# Reviewing a minibinder against a DUF2971 domain-containing protein

The site on this DUF2971 domain-containing protein from Alphaproteobacteria mixes aromatic and aliphatic side chains with acidic, basic and polar groups. A binder has to cover the oily surface without stranding the charges and hydrogen-bonding groups around it. The starting design was a helical minibinder of 70 residues.

Target sequence: MRTKVWIPRRVCETGLREVTMYYKFVGGDQEALQGVFDKAVVGGSLKFNSAVAFNDPYEFKFVSRVPTRPEFDAWHAKYDSGRSATELSHAWEAFSGPAAHWNTTVVPRMNLLESFYVLCLAKRWDSHLMWAHYTSAHQGFAIRYRPEIVDALRSLDGFESDADVAYSDAVPELRWFNSHPAEARSILFTKSREWHYEKEYRVILHGDARQAALSRSVSSTFIDGVIFGTRAPTALIAAALALQSTRPDFRVEQVTSTADGYAMAITRLSPNAWPMSVIL

Starting binder sequence: MEGRSPDLRIIAFFILQEIKIFLQYNPKLSKDEKRKIVRDYLKHYFDEEERKIVWKIVKKNKFFKKIFKD

Backbone model:
């Protein structure tokens, strides 16, 4: 039996555009890989990590632009404040005094991180860096989700927002007393341009509990297949192939190194031919 | 059922910090004065429908819920 290199994307109805798939990269030791396979691939579970759990001080980073005193005064004059000049002067100290950075940047970032939970999906599978970083050096796998998952994600309990990540050299700016919705949104959906190769799509849930993560479920019908790294455990690949008995459209693929360049390729696996390689 | 303005809860966290700072730097304000300030701020930033959602956030917030506890 022979295995061919497959195109992982469907052609859209117009025939001119690829349909975007979404990918979740999975790493860890063999026990962790099996655990995520059982929960996510078999069970349809999605893990939304607390923003606090992001171990990168540049995630959700922003700089604060505090108003000038005339801007502060003008803002307070726009509504019937009833505030005395003394009350305004006391409040102004919060934005101009020694605690200004704490008040405008440190505390608000902490509050933001504690209130939201994040799912990160890639809109591509074929990044050498992501396989190296996120699959334990090619030992893990990527879950491929159909584009129809987006509407299901937007219907999840606690759904707040979703967007493609923007990649920038500039850290987002938040203007105090002149905030714009786009500025606040950009804090959750902006990363350094260095990460542009990830092509990240991000989904945000709000939550009331102080948990490390929230779990949500989607139908397993949104899972198109799994792409295994070159070094993935054979037992896990066998488990994925066994799913085809109940999911006939479920694709099992593996990254191959047979391309004549640095471009990544995938080979579709079948129960009767694996672990045998394509001979041609 | 729930408000559908994207990013409303995200924006609210920053606006609640503006209000909290004002109140913390004016500790002599009465509970009724603090309540009025919170209401005035929310009316300035949010329309009537948005405020229904934001008030849920306010009432669960450790700092603000003490102000609105009877």

All structures and changes in binding described here were predicted, and none was measured. Each mutation was made on the best design so far and carried forward only if it improved the prediction.

## Arg9Gln

Predicted affinity after Arg9Gln stood level with that of the starting design. In the binder's first helix, arginine had formed a salt bridge and a backbone hydrogen bond with target Glu160 and rested against target His206. Glutamine kept only packing against Glu160, which suggested that the salt bridge was dispensable.

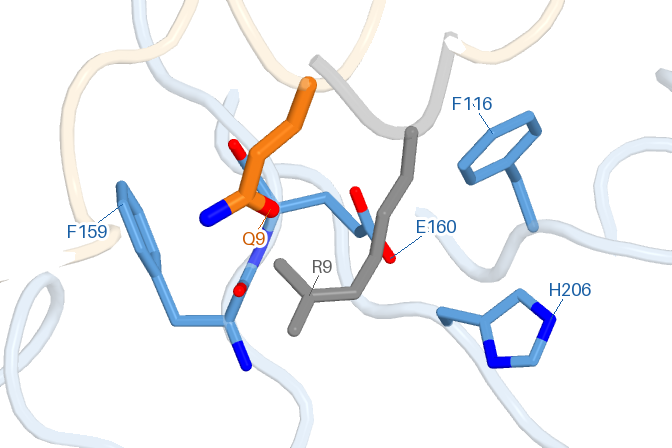
Arg9Gln, with the old side chain gray, the new one orange, and target Phe116, Phe159, Glu160 and His206 blue. The close-ups each come from a single predicted structure, whose polar contacts are dashed; the description keeps to bonds found in a majority of the models.

## His44Ser

With His44Ser, the binder's modelled affinity fell. Histidine, in the second helix, had lain against target Trp75, Lys78 and Tyr79, whereas serine reached only Tyr79. The small side chain probably left this largely aromatic patch poorly covered.

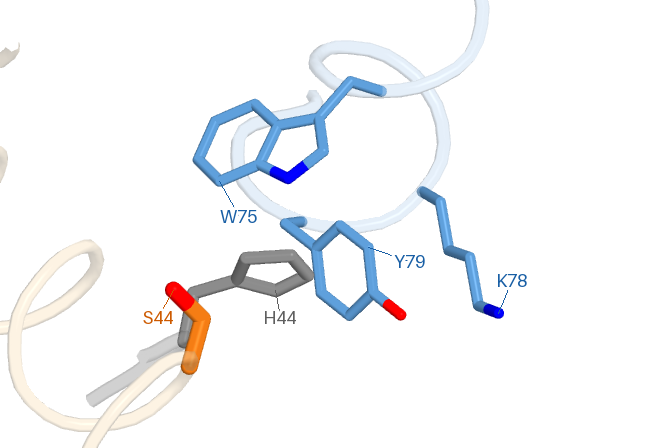
His44Ser beside target Trp75, Lys78 and Tyr79.

## Asp40Ala

Predicted affinity was compromised by Asp40Ala. The second-helix aspartate had paired with target Arg83 and leaned on target Tyr79. Alanine had no charge to offer and only grazed the tyrosine, and either loss could have mattered.

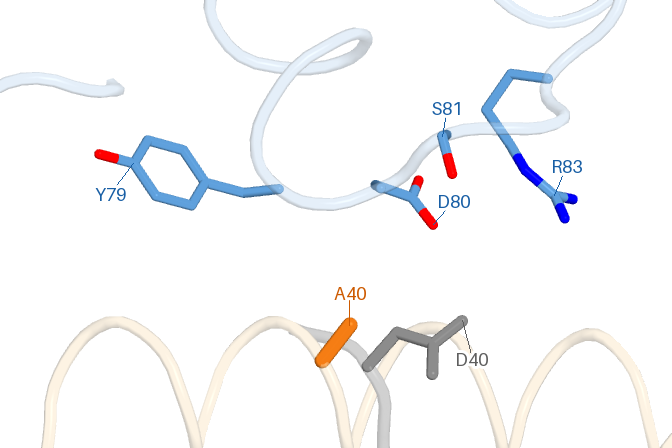
Asp40Ala with target Tyr79, Asp80, Ser81 and Arg83.

## Ile37Phe

Ile37Phe made computed binding weaker. This second-helix position traded contact with target Arg83 for target Trp75 and Tyr79, while binder Ile21, Tyr25 and Asn26 each lost an interaction. Accommodating the ring may have disturbed the neighbouring helix, outweighing the new aromatic packing.

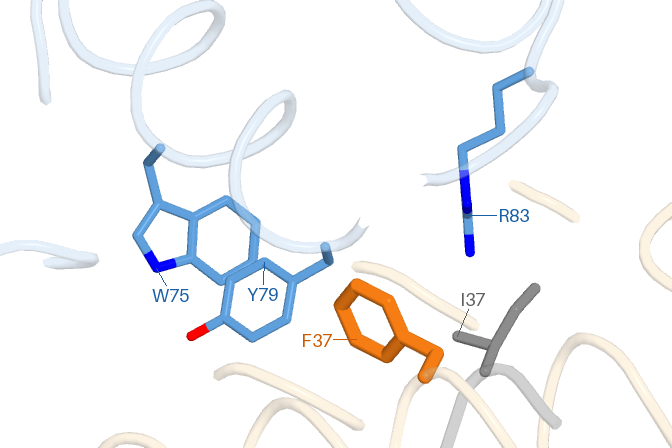
Ile37Phe among target Trp75, Tyr79 and Arg83.

## Asp7Glu

Given Asp7Glu, the design was expected to equal the best design so far in binding. In the loop before the first helix, glutamate kept the salt bridge to target Arg185 but lost aspartate's hydrogen bond to target Ser161. Retaining the charge was apparently enough.

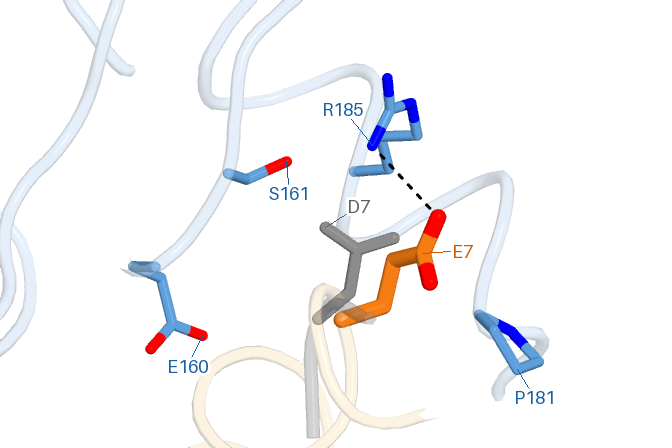
Asp7Glu near target Glu160, Ser161, Pro181 and Arg185.

## Tyr41Leu

The Tyr41Leu design's predicted grip on the target was looser than before. From the second helix, tyrosine had touched target Trp75 and Phe177 and hydrogen-bonded to target His76. Leucine retained only Trp75. Ring and hydroxyl went together, so their contributions could not be separated.

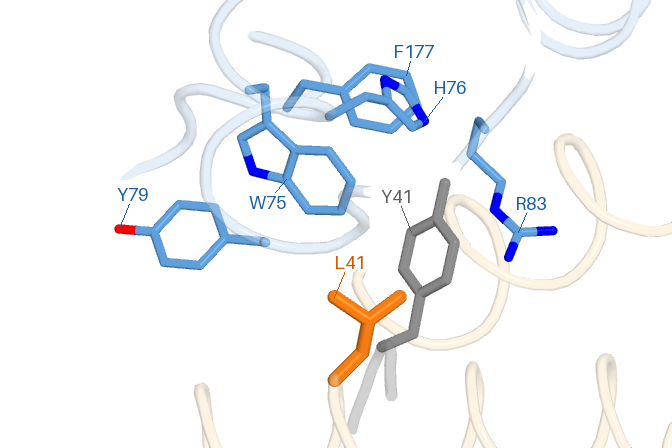
Tyr41Leu with target Trp75, His76 and Phe177.

## Gln17Ser

Computed affinity after Gln17Ser stood below that of the best design so far. Glutamine had stretched from the first helix to target Pro108 and Trp176, but serine met only Trp176. As both side chains are polar, lost reach was the likelier cause.

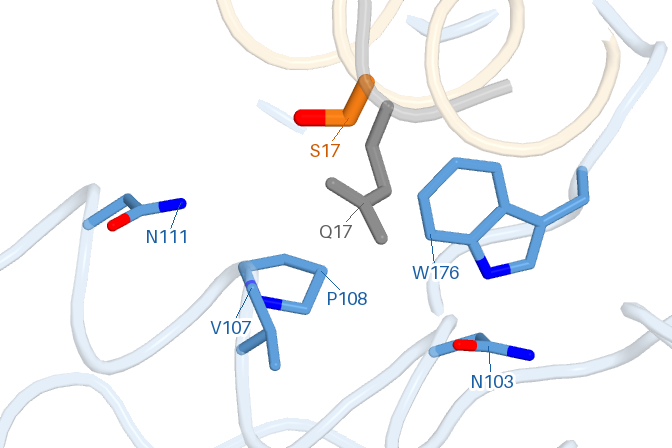
Gln17Ser near target Pro108, Asn111 and Trp176.

## Phe14Val

When Phe14Val was made, predicted affinity dropped. The first-helix ring had occupied a hydrophobic pocket formed by target Phe62, Pro108, Leu112, Leu174, Ala184 and Ile187. Valine contacted only Ala184 and, although hydrophobic, seemed too small to fill the space.

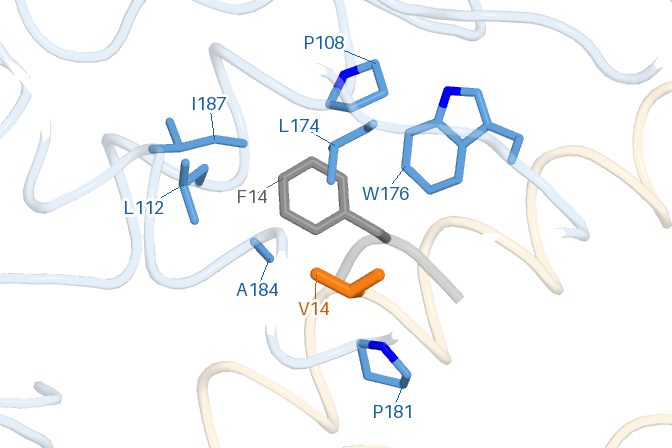
Phe14Val among target Pro108, Leu112, Leu174, Ala184 and Ile187.

## His44Lys

Modelled affinity was severely compromised by His44Lys. Like serine, lysine kept target Tyr79 and lost target Trp75 and Lys78, again pointing to a role for the histidine ring. A positive charge near Lys78 might have added to the penalty, though the contacts did not establish this.

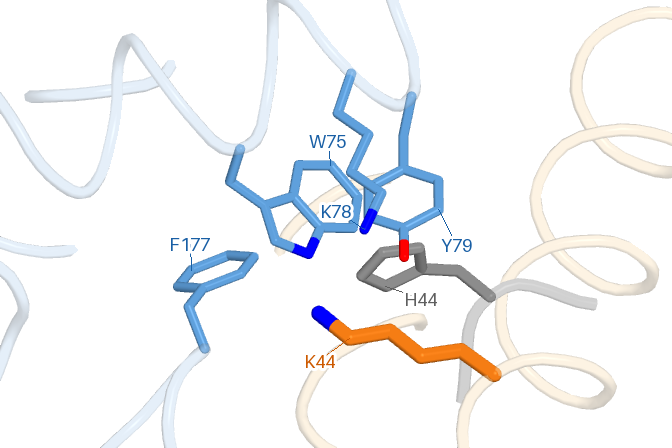
His44Lys beside target Trp75, Lys78, Tyr79 and Phe177.

## Pro6Gln

Pro6Gln made predicted binding stronger and was carried forward. Neither residue held a lasting contact with the target from this binder loop. Elsewhere, target Pro108 switched from binder Phe14 to Phe13, and binder Ile21 left target Ala94. These shifts did not clearly explain the gain, though removing proline may have relaxed the loop.

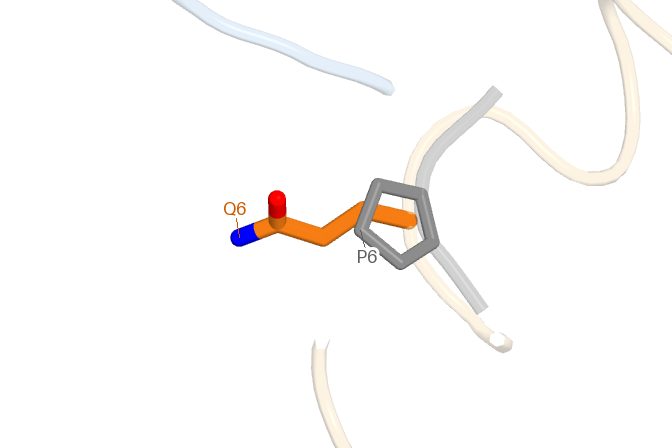
Pro6Gln, with no target residue near enough to be drawn.

## Leu29Lys

Given Leu29Lys, the design was expected to bind less well than the best design so far, which now contained Gln6. The loop leucine had rested on target Glu87. Lysine instead formed a salt bridge with target Asp80 but came close to target Arg83, while binder Asn26 lost its hydrogen bond to the Glu87 backbone. Repulsion and lost contacts plausibly outweighed the new ion pair.

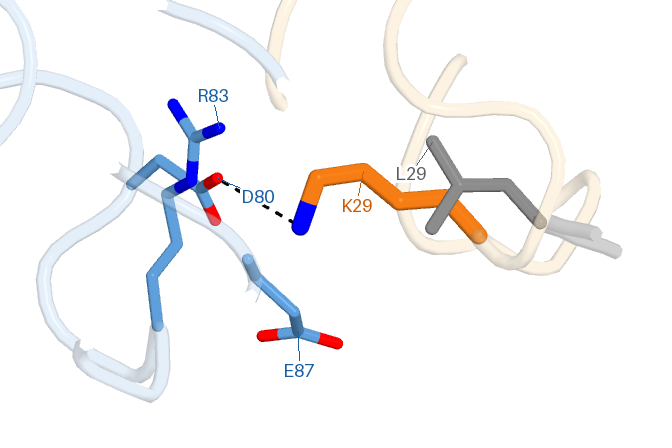
Leu29Lys with target Asp80, Arg83 and Glu87.

## Arg9Tyr

The Arg9Tyr design's modelled grip was no tighter or looser than before, so arginine stayed. Tyrosine gave up the salt bridge to target Glu160, kept the backbone hydrogen bond, and lay against target Phe116 and His206. As with glutamine, the positive charge appeared unnecessary.

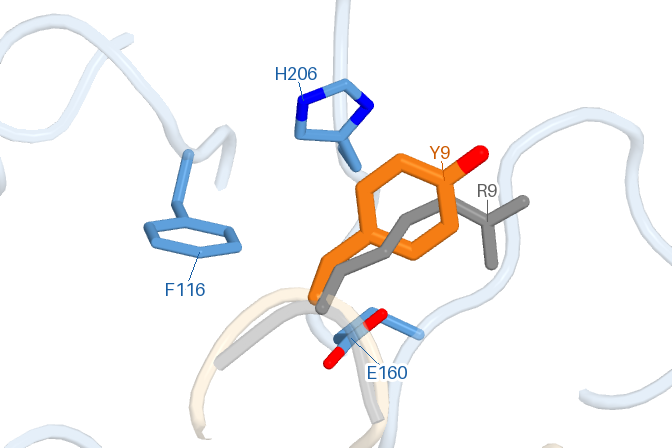
Arg9Tyr beside target Phe116, Glu160 and His206.

## Ile11His

Predicted affinity after Ile11His stood above that of the best design so far, and the mutation was kept alongside Pro6Gln. In the preceding design, this first-helix isoleucine had touched only target Pro181. Histidine fitted against target Ser179, His180, Pro181 and Ala184 and hydrogen-bonded to Ser179. A ring able to both pack and hydrogen-bond probably suited this partly polar stretch better.

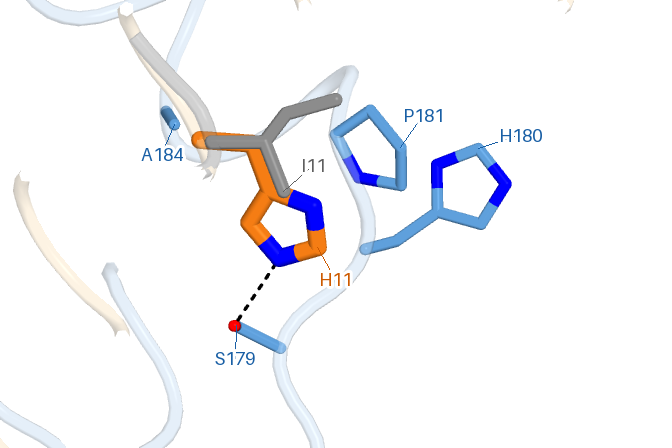
Ile11His with target Ser179, His180, Pro181 and Ala184.

## Leu8Gln

With Leu8Gln, computed affinity declined. At the start of the first helix, leucine's backbone had hydrogen-bonded to target Glu160, whereas glutamine made no persistent contact. Binder Arg9 also lost its backbone's bond to Glu160, and binder Asp7 its bond to target Ser161. Despite new contacts from binder Gln6 and Arg9, the helix end may have been less well seated.

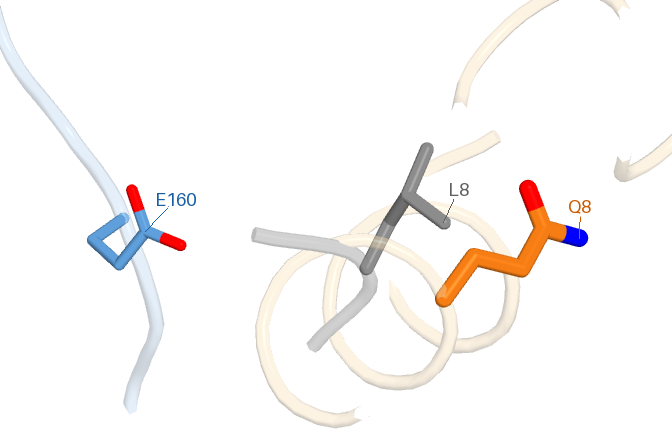
Leu8Gln near target Glu160.

## Arg9His

Predicted affinity was heavily compromised by Arg9His. Histidine replaced the salt bridge to target Glu160 with a hydrogen bond, kept target His206 and added target Phe116. Lost charge was an unconvincing explanation, since glutamine and tyrosine had been tolerated in earlier designs. Binder His11, Phe13 and Gln17 each lost a contact, hinting at a shifted helix, but the size of the drop remained unexplained.

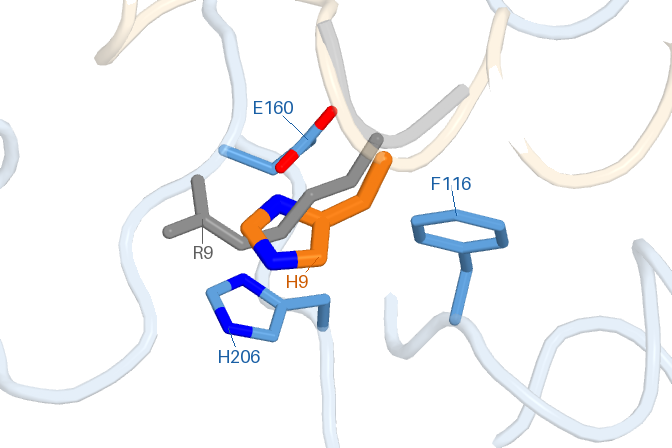
Arg9His beside target Phe116, Glu160 and His206.

## Leu8Ile

Leu8Ile made modelled binding essentially no different, and leucine stayed. Unlike glutamine, isoleucine preserved the backbone hydrogen bond to target Glu160, consistent with a hydrophobic side chain helping to position this end of the helix.

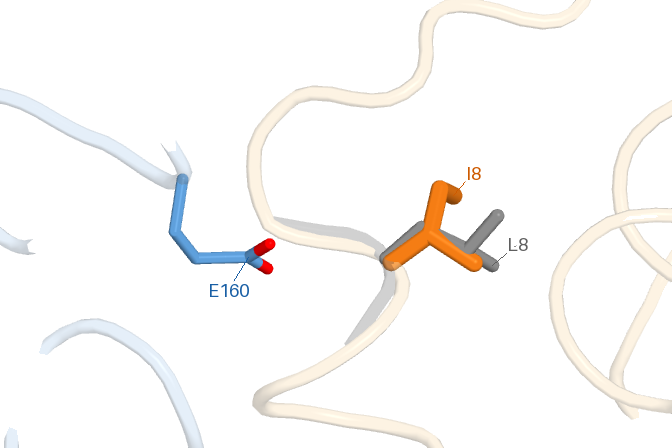
Leu8Ile near target Glu160.

## The design with Pro6Gln and Ile11His

The best design overall carried Pro6Gln and Ile11His. It was predicted to bind far better than the starting design, and its interface was modelled with confidence.

Final binder sequence: MEGRSQDLRIHAFFILQEIKIFLQYNPKLSKDEKRKIVRDYLKHYFDEEERKIVWKIVKKNKFFKKIFKD

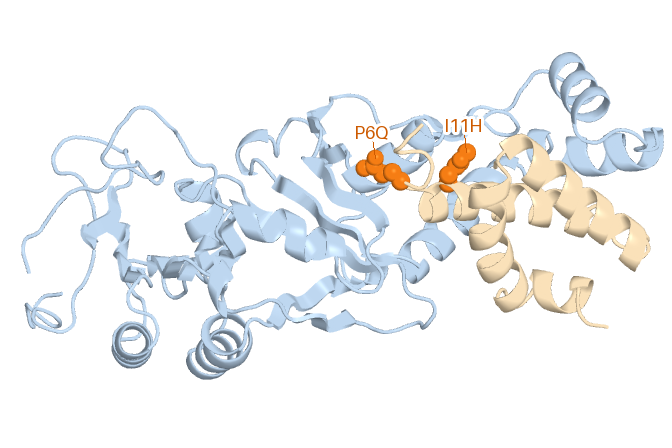
The final complex, with the target pale blue, the binder pale orange, and the Pro6Gln and Ile11His side chains as orange spheres.

## What this target wants from a binder

Along the binder's first helix, the predictions favored a large hydrophobic ring at position 14, glutamine's reach at 17, and histidine at 11 to pack and hydrogen-bond around target Ser179. On the second helix, they favored Tyr41 and His44 against the aromatic patch around target Trp75, along with Ile37 and Asp40, although the latter's salt bridge was absent from the final model.

Near the binder's amino terminus, they favored glutamine over proline at 6, either acid at 7 facing target Arg185, and leucine or isoleucine at 8, with the backbone bonded to target Glu160. Position 9 accepted arginine, glutamine or tyrosine.

The predictions weighed most heavily against histidine at binder position 9 and lysine at 44. They also disfavored the smaller side chains tried at 14, 17, 40, 41 and 44, glutamine at 8, a bulky ring at 37, and lysine at 29 beside target Arg83.